# Mutating a nanobody against an acyl carrier protein

The target is an acyl carrier protein from Streptomyces, or possibly one domain of it.

Target sequence: MLVSYQTLAGYVSYHFGIEAETLRPDLTFEDLEMDSLALMELVVVIESETGIQIPDDAGEIGPHTTLAEAAAAVSRIAECAAR

Starting nanobody: DVQLVESGGGLVQAGGSLRLSCAASGFTFDEAIMYWGRQAPGKGREWVSGIVVRSGFKAYASSVKGRFTISRDNAKNTLYLQMNNLKPEDTALYYCVKVEFVRNPVTGGLDRYDYWGQGTQVTVSS

Computed backbone of the complex, before any changes:
């Protein structure tokens, strides 16, 4: 199953208590003041909610990644796993 | 009770290597997020590298990427940091840290708690 921007934004809002009105596809995790550890917790959340296994070096997911880019990266991983 | 015991520090010449170990107990290791932090003399604590223990998803501070490798052995409940091409600026007390995120039922957000070991000293001579 694809992970849309809206799905990822929902995880960020619900699990990190970030107001939904502050989330936009072009914001980075750094813009949301999420450090690498917060990102690791988000990885745990995504894997728990979707069953998608994110590789140990998912290269494109870091503090500089936008929410839209992260959703696209996770969706690409899910499509490869579904094959 | 969370217990974290670091080992493997020592004195090494610049360009050398060390491998740090952290024996962990008191929590479910493969559900944890863990990291190595360090503190140089007279400086604040610096995040070095972290790992989602179950999946192996990992990240590095830019100052150590390409030189340091975080890993773990789930059977031994042990976190590792392989440090290669060490530089004098890597001299620090290195800490193993367990991170816990706890749902706050009032706010709906996550509270973060860090549990720190006592640290192991790494000294890199020029």
């Amino acid at each position: 199953m694809l992970v849309s921007y809206q799905t990822l934004a929902g995880y960020v809002s619900y699990h990190f208590g970030i107001e939904a009105e502050t989330l936009r596809p072009d914001l980075t995790f750094e813009d949301l003041e999420m450090d690498s550890l917060a990102l690791m917790e988000l990885v745990v959340v995504i894997e728990s909610e979707t069953g998608i296994q994110i590789p140990d070096d998912a290269g494109e997911i870091g503090p500089h990644t936008t929410l839209a880019e992260a959703a696209a990266a996770v969706s690409r991983i899910a499509e490869c796993a579904a094959r | 009770d969370v217990q974290l015991v670091e080992s493997g520090g020592g004195l090494v010449q610049a360009g050398g290597s060390l491998r740090l170990s952290c024996a962990a107990s008191g929590f479910t290791f493969d559900e944890a997020i863990m990291y190595w932090g360090r503190q140089a003399p007279g400086k604040g604590r610096e995040w070095v590298s972290g790992i989602v223990v179950r999946s192996g998803f990992k990240a590095y501070a830019s100052s150590v990427k390409g030189r340091f490798t975080i890993s773990r052995d789930n059977a031994k409940n042990t976190l590792y940091l392989q440090m290669n091409n060490l530089k004098p600026e890597d001299t620090a007390l290195y800490y193993c840290v367990k991170v816990e995120f706890v749902r706050n039922p009032v706010t709906g957000g996550l509270d973060r708690y860090d549990y720190w070991g006592q640290g192991t000293q790494v000294t890199v001579s020029s």

Residues are numbered sequentially along each chain, not by an antibody scheme. Every structure here is a prediction, and every effect comes from comparing modelled interfaces rather than from measurement.

The starting nanobody sits over a helical stretch of the target. Its I33 in CDR1 and V52 in CDR2 cover target M40 and V44, while F57 reaches from target M40 and V43 to the loop residues I54 and I61. Binder Y35, W47 and V99 surround target L37. In CDR3, F101 meets target E41, R103 and L110 touch target H15, and R112 forms a salt bridge with target D35.

Each mutant is built on and compared with the reference, the best design so far.

## G56R/F57R/L110F

What happens with two arginines in CDR2 and a phenylalanine in CDR3? The mutant is predicted to destabilize the complex severely, and no reliable pose emerges. F57 lay against target M40, V43, I54, A58 and I61, a greasy surface that probably suits a charge poorly, though the other mutations may contribute.

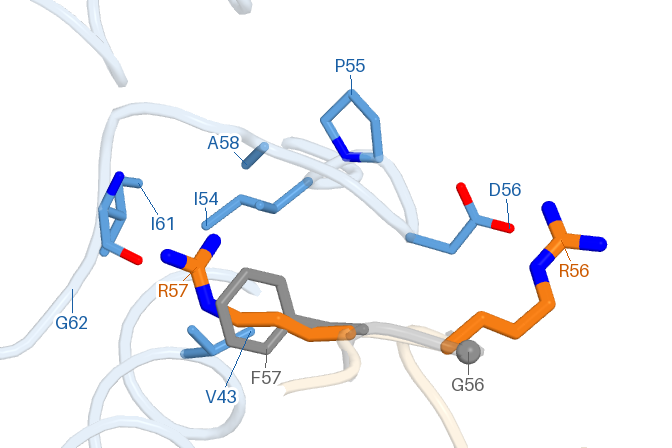
F57R and G56R laid onto the reference pose near target V43, I54, D56 and I61, with old side chains gray, new ones orange and target residues blue. Dashes in these pictures mark polar contacts in a single prediction; the text counts only contacts that most of the models share.

## S55K/A59G/L110P

How do lysine and glycine in CDR2 fare alongside proline in CDR3? Strong destabilization is predicted, and the binder cannot be placed with confidence. S55 and A59 only grazed the target, whereas L110 touched its H15, F16 and E41. Proline restricts the backbone and glycine loosens it, so either loop may be distorted.

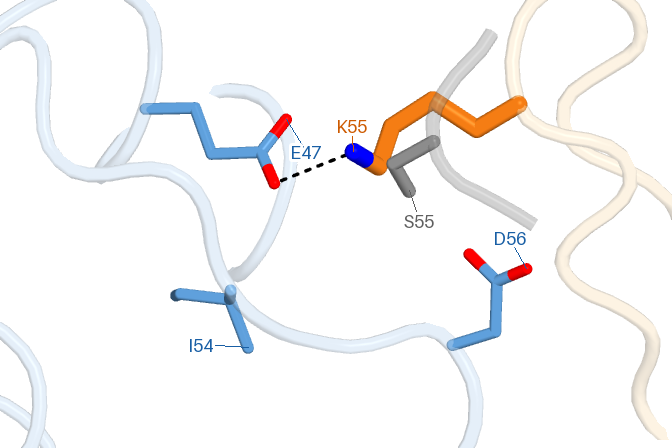
S55K beside target E47, I54 and D56.

## E100D

Does shortening an acidic CDR3 side chain matter? Predicted stability is essentially unchanged, and the reference stays. The charge is preserved, and neither residue makes lasting contact with the target.

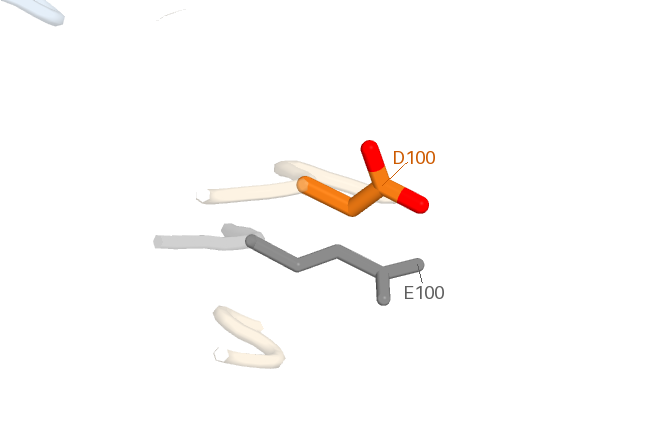
E100D, with no target residue close enough to draw.

## I33R/S55R/F101N

What if each CDR receives a charged or polar residue? This is predicted to destabilize the complex greatly, leaving no trustworthy pose. I33 covered target M40, E41 and V44, and F101 leaned on E41. Arginine could in principle pair with that glutamate, but losing two hydrophobic side chains plausibly costs more.

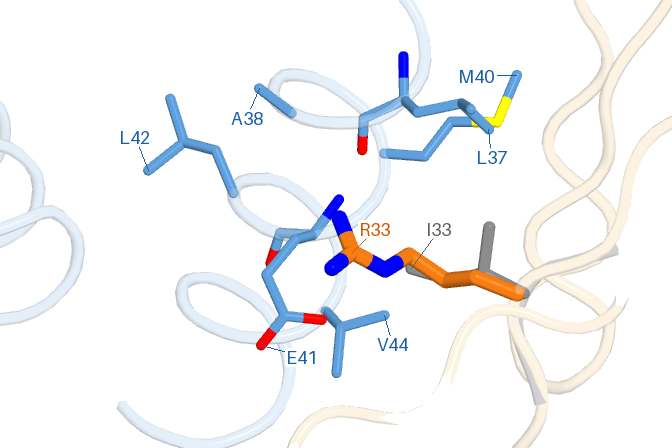
I33R laid onto the reference pose among target L37, M40, E41 and V44.

## G50A/F57W

What comes of enlarging two CDR2 residues? The pair is predicted to stabilize the complex and becomes the reference. The methyl of A50 rests on target M40, which glycine hardly reached. W57 keeps target M40, V43 and A58, trading I54 and I61 for D56.

The pose also moves. Binder W47 gains a hydrogen bond to target D35 and F101 reaches target H15 and V44, while V99, R103 and L110 each give up a contact. Fuller coverage of target M40 is a likely benefit, though neither mutation can take sole credit.

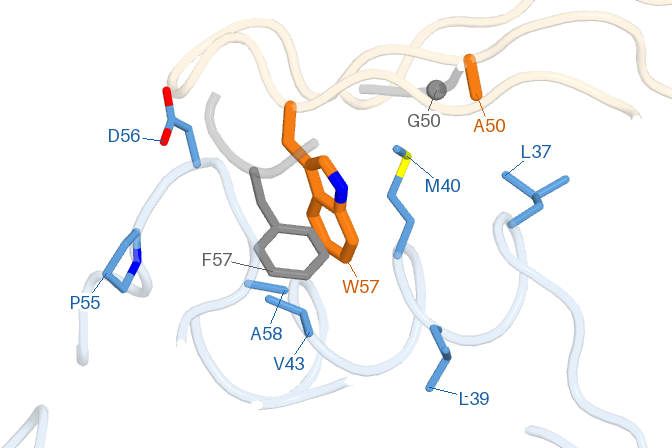
F57W and G50A around target L37, M40, V43 and D56.

## S55R/L110M

How does arginine at binder position 55 do with methionine at 110? The prediction is a less stable complex. R55 forms salt bridges with target E47 and D56 and hydrogen bonds to the backbone of target I54 and P55. M110 keeps a backbone hydrogen bond to target H15 but loses leucine's contact with S48, and binder F101 leaves H15. The new polar bonds may not repay those losses and the cost of shedding water.

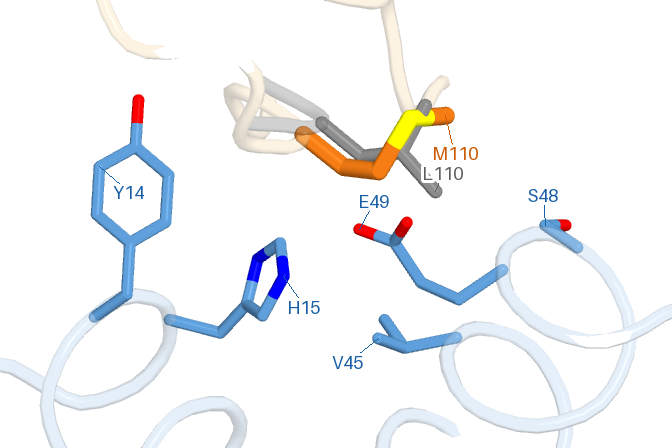
L110M near target H15, S48 and E49.

## I33V/I51L

What do two conservative swaps in CDR1 and CDR2 do? They leave predicted stability about level, so neither is adopted here. V33 holds target V44 but gives up M40 and E41, and position 51 only brushes M40 either way. Binder W47 loses target D35 and L37, while A59 gains S36 and L37 and R54 gains Q53, perhaps balancing the exchange.

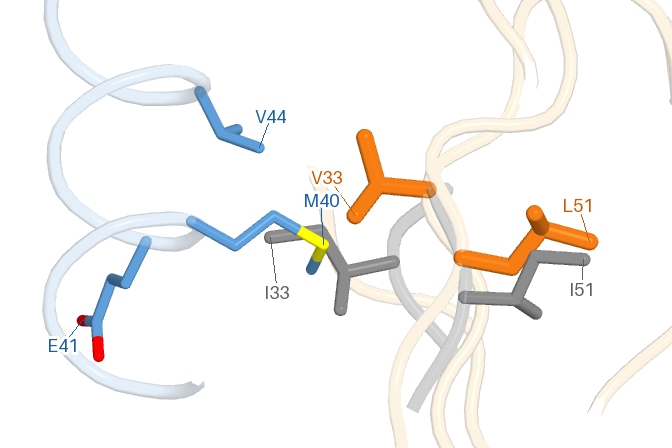
I33V and I51L with target M40, E41 and V44.

## A50G/K58I/T107S

What follows when position 50 returns to glycine, with further swaps in CDR2 and CDR3? A large destabilization is predicted. G50 largely releases target M40, S107 loses threonine's hydrogen bond and packing with target Y14, and position 58 stays peripheral. The pose shifts, and binder F101 leaves target H15 and V44. Two small methyl groups may have been doing considerable work.

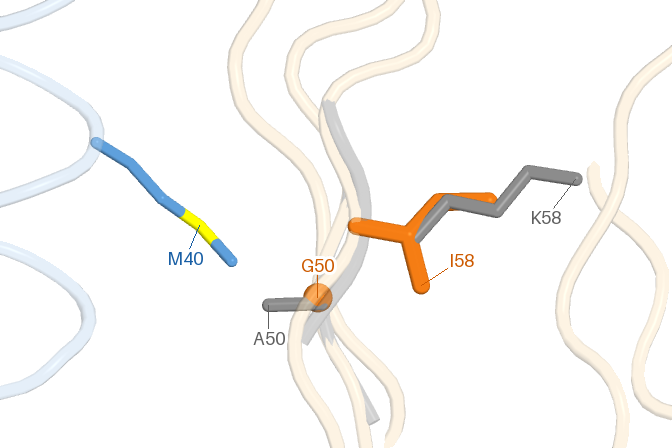
A50G and K58I near target M40, with the old binder laid onto the new pose.

## S55N/F101Q/R103Y

How does the interface respond to two amides and a tyrosine? The complex is predicted to be far less stable. F101 covered target H15, E41, V44 and V45, whereas glutamine merely skims E41. Y103 gives up arginine's salt bridge to target E49, and binder T107 and L110 lose hydrogen bonds. A new bond from N55 to the backbone of target I54 seems small compensation.

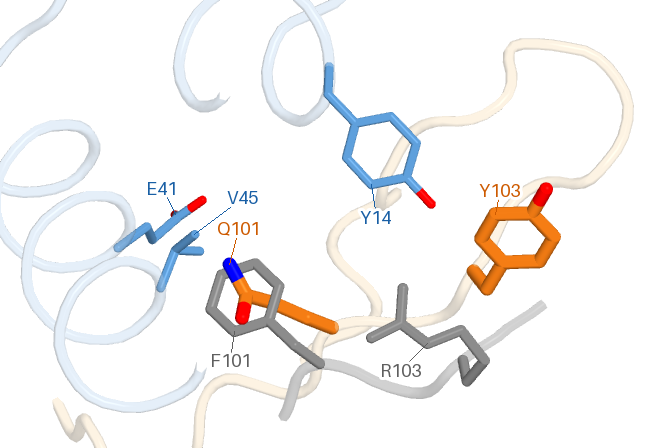
F101Q and R103Y near target Y14, E41 and V45, with the old binder laid onto the new pose.

## V52I/F101L/D114Y

What about a larger residue at 52, a smaller one at 101 and tyrosine at 114? Together they are predicted to stabilize the complex, and all three enter the reference. The extra carbon of I52 adds target V43 to M40 and V44, plausibly filling the hydrophobic patch better. L101 retains only target V44, and position 114 makes no persistent contact before or after. Binder Y35 gains target M40 and a hydrogen bond to E41, while W47 loses target D35 and L37.

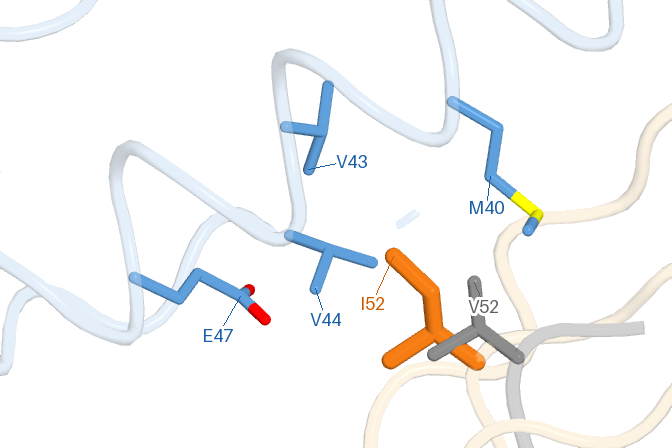
V52I against target M40, V43, V44 and E47.

## R103S/L110S/R112N

What if three CDR3 side chains become small and neutral? The model predicts marked destabilization. S103 exchanges the salt bridge to target E49 for contact with Y14 and a hydrogen bond to H15. S110 scarcely reaches target H15, where leucine rested. N112 gains a hydrogen bond to target E41, but binder Y35 loses its own. The missing salt bridge and leucine are plausible causes.

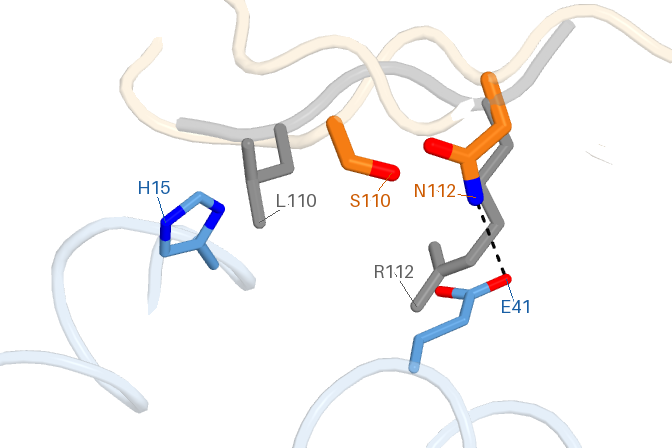
L110S and R112N beside target H15 and E41, with the old binder laid onto the new pose.

## I51L/I52L/R112E

How do two CDR2 leucines combine with a charge reversal in CDR3? They are predicted to destabilize the complex sharply. L52 loses target V43, and E112 puts a negative charge next to target E41. Poorer fit and repulsion are likelier explanations than I51L, which stays marginal and appeared earlier in a neutral mutant.

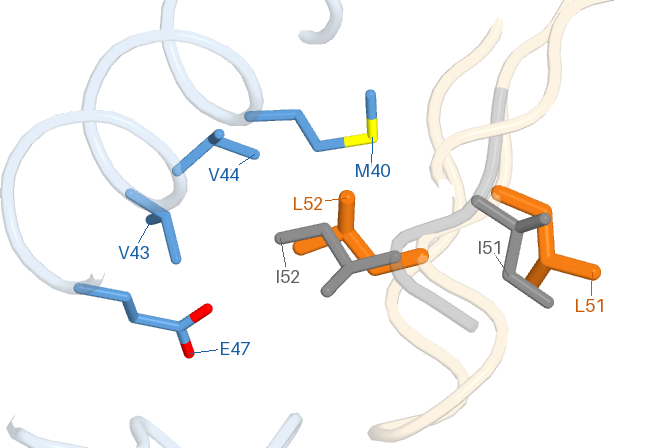
I52L and I51L near target M40, V43, V44 and E47.

## G56E/G108N

What happens when two loop glycines gain side chains? Predicted stability falls steeply. E56 hardly contacts target D56, and N108 only grazes target Y14 and H15. Elsewhere, binder Y35, W57 and A59 lose target M40, I54 and L37 respectively, although W47 regains L37. The mutated residues' contacts explain little, but the loops may need glycine's backbone freedom.

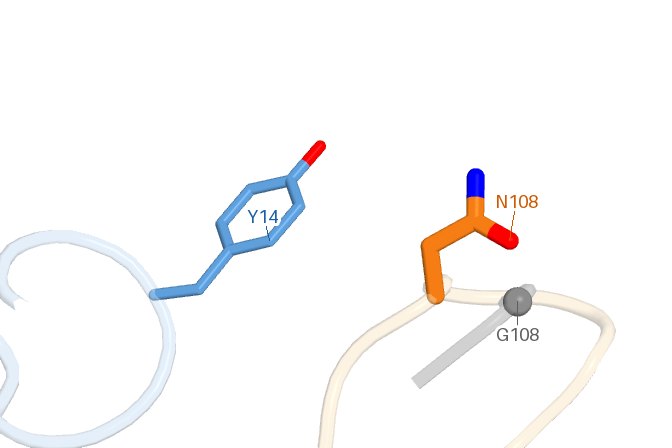
G108N near target Y14.

## R54Y/L101W

What do aromatic rings at CDR2 position 54 and CDR3 position 101 bring? Substantial destabilization is the predicted result. Y54 swaps contact with target Q53 for a hydrogen bond to E47, and W101 touches target E41 as well as V44. The pose shifts, so tryptophan may be too bulky for a place that accepts leucine and phenylalanine.

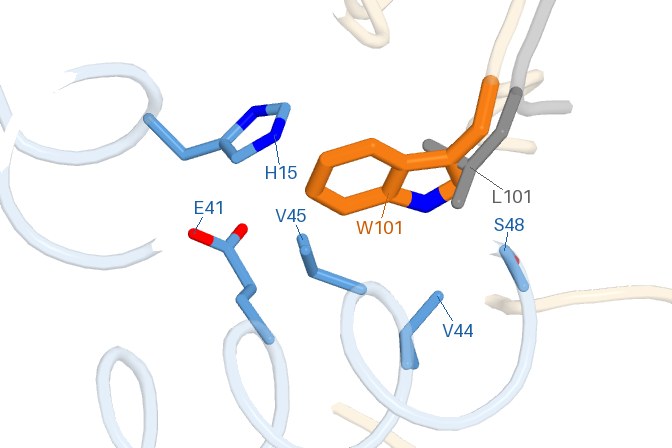
L101W among target H15, E41, V44, V45 and S48.

## D30S

Does replacing a CDR1 aspartate with serine make a difference? This single mutation is predicted to stabilize the complex and is carried forward. Neither residue steadily touches the target, so contacts offer no explanation. Removing a negative charge might ease long-range repulsion from this acidic protein.

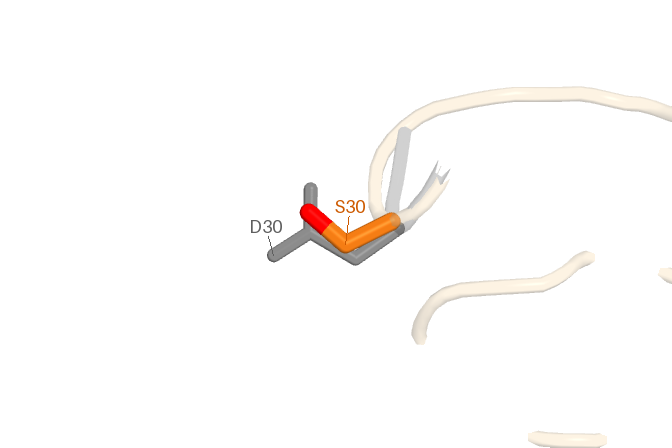
D30S, with no target residue within drawing range.

## I33V/V99L/R112N

What results when I33V and R112N return alongside leucine at CDR3 position 99? The complex is predicted to gain stability, making this mutant the reference. V33 keeps target V44, and L99 just reaches it. In the previous reference, R112 lay against target E41 and bonded to its backbone, and N112 also hydrogen bonds to that residue. Binder Y35 loses target M40.

These modest changes do not clearly explain the gain. R112N appeared earlier in a much poorer mutant, a reminder that a combined result cannot be assigned to each mutation.

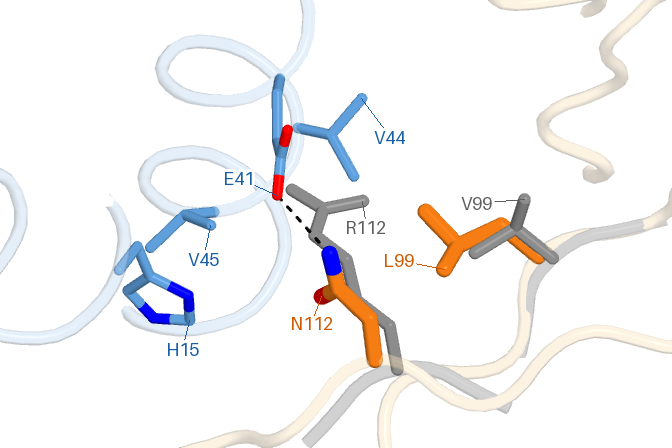
R112N and V99L near target H15, E41, V44 and V45.

## S55N/W57L/L110S

How do asparagine and leucine in CDR2 perform with serine in CDR3? A heavy loss of stability is predicted. L57 keeps target M40 and V43 but loses tryptophan's reach to I54, P55 and I61. S110 replaces packing against target S48 and E49 with a hydrogen bond to E49. N55 bonds to the backbone of target I54, and binder R54 pairs with target E47, yet these polar gains apparently cannot replace the lost packing.

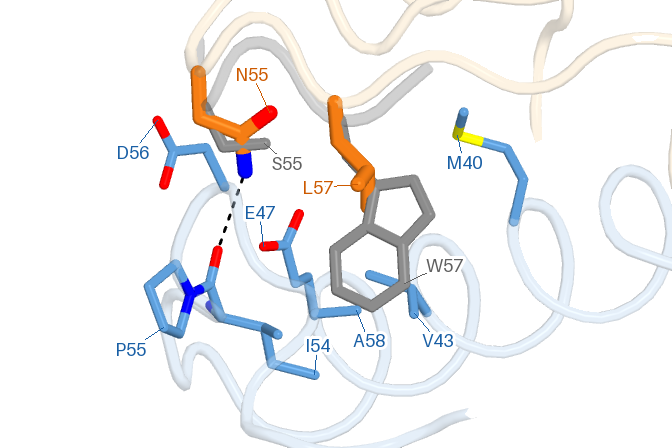
W57L and S55N near target M40, V43, I54, P55 and D56.

## I51L/L110I/D111Y

What if leucine and isoleucine are interchanged at two sites, with tyrosine at CDR3 position 111? The mutant is predicted to destabilize the complex strongly. I110 keeps target E49 but loses S48 and the backbone hydrogen bond to H15. Y111 abandons aspartate's hydrogen bond to target Y14, and binder T107 lets go of Y14 too. L51 remains peripheral. Despite a new salt bridge from binder R54 to target E47, the loosened CDR3 probably dominates.

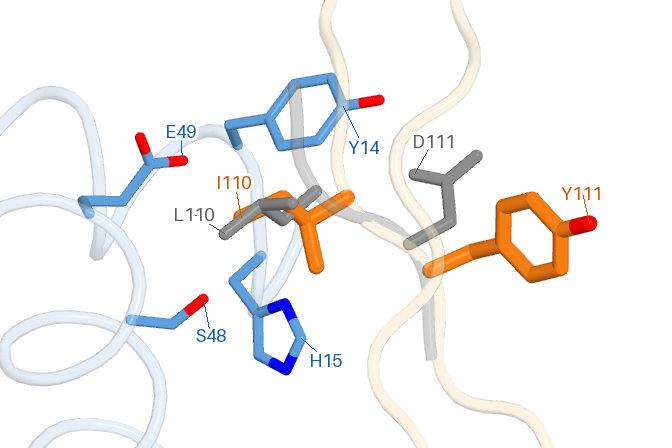
L110I and D111Y near target Y14, H15, S48 and E49.

## What this target wants from a binder

The best design carries D30S/I33V/G50A/V52I/F57W/V99L/F101L/R112N/D114Y. It is predicted to form a far more stable complex than the start, with a confidently modelled interface.

Final nanobody: DVQLVESGGGLVQAGGSLRLSCAASGFTFSEAVMYWGRQAPGKGREWVSAIIVRSGWKAYASSVKGRFTISRDNAKNTLYLQMNNLKPEDTALYYCVKLELVRNPVTGGLDNYYYWGQGTQVTVSS

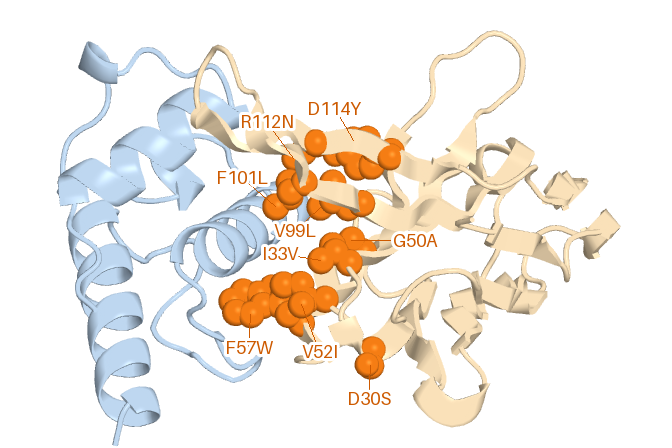
The final complex, with the target pale blue, the binder pale orange and side chains that differ from the start as orange spheres.

The predictions favor closely fitted hydrophobic cover for target M40, V43 and V44. On the binder, that means alanine at 50, isoleucine at 52, valine or isoleucine at 33 and a moderately sized nonpolar residue such as leucine at 101. A large aromatic at 57, here tryptophan, extends the cover to target I54, P55 and I61.

They also favor a second grip from CDR3. Binder T107 and D111 hydrogen bond to target Y14, R103 pairs with target E49, and N112 bonds to target E41. Binder L110 bonds through its backbone to target H15 while resting against S48 and E49.

The modelled results argue against polar residues in the hydrophobic center, an acid beside target E41, and trading packing for extra polar bonds. Every mutant that replaced binder S55, G56 or L110 fared worse, although each carried other mutations too. The one isolated gain, D30S, suggests that acidic residues outside the interface also deserve attention.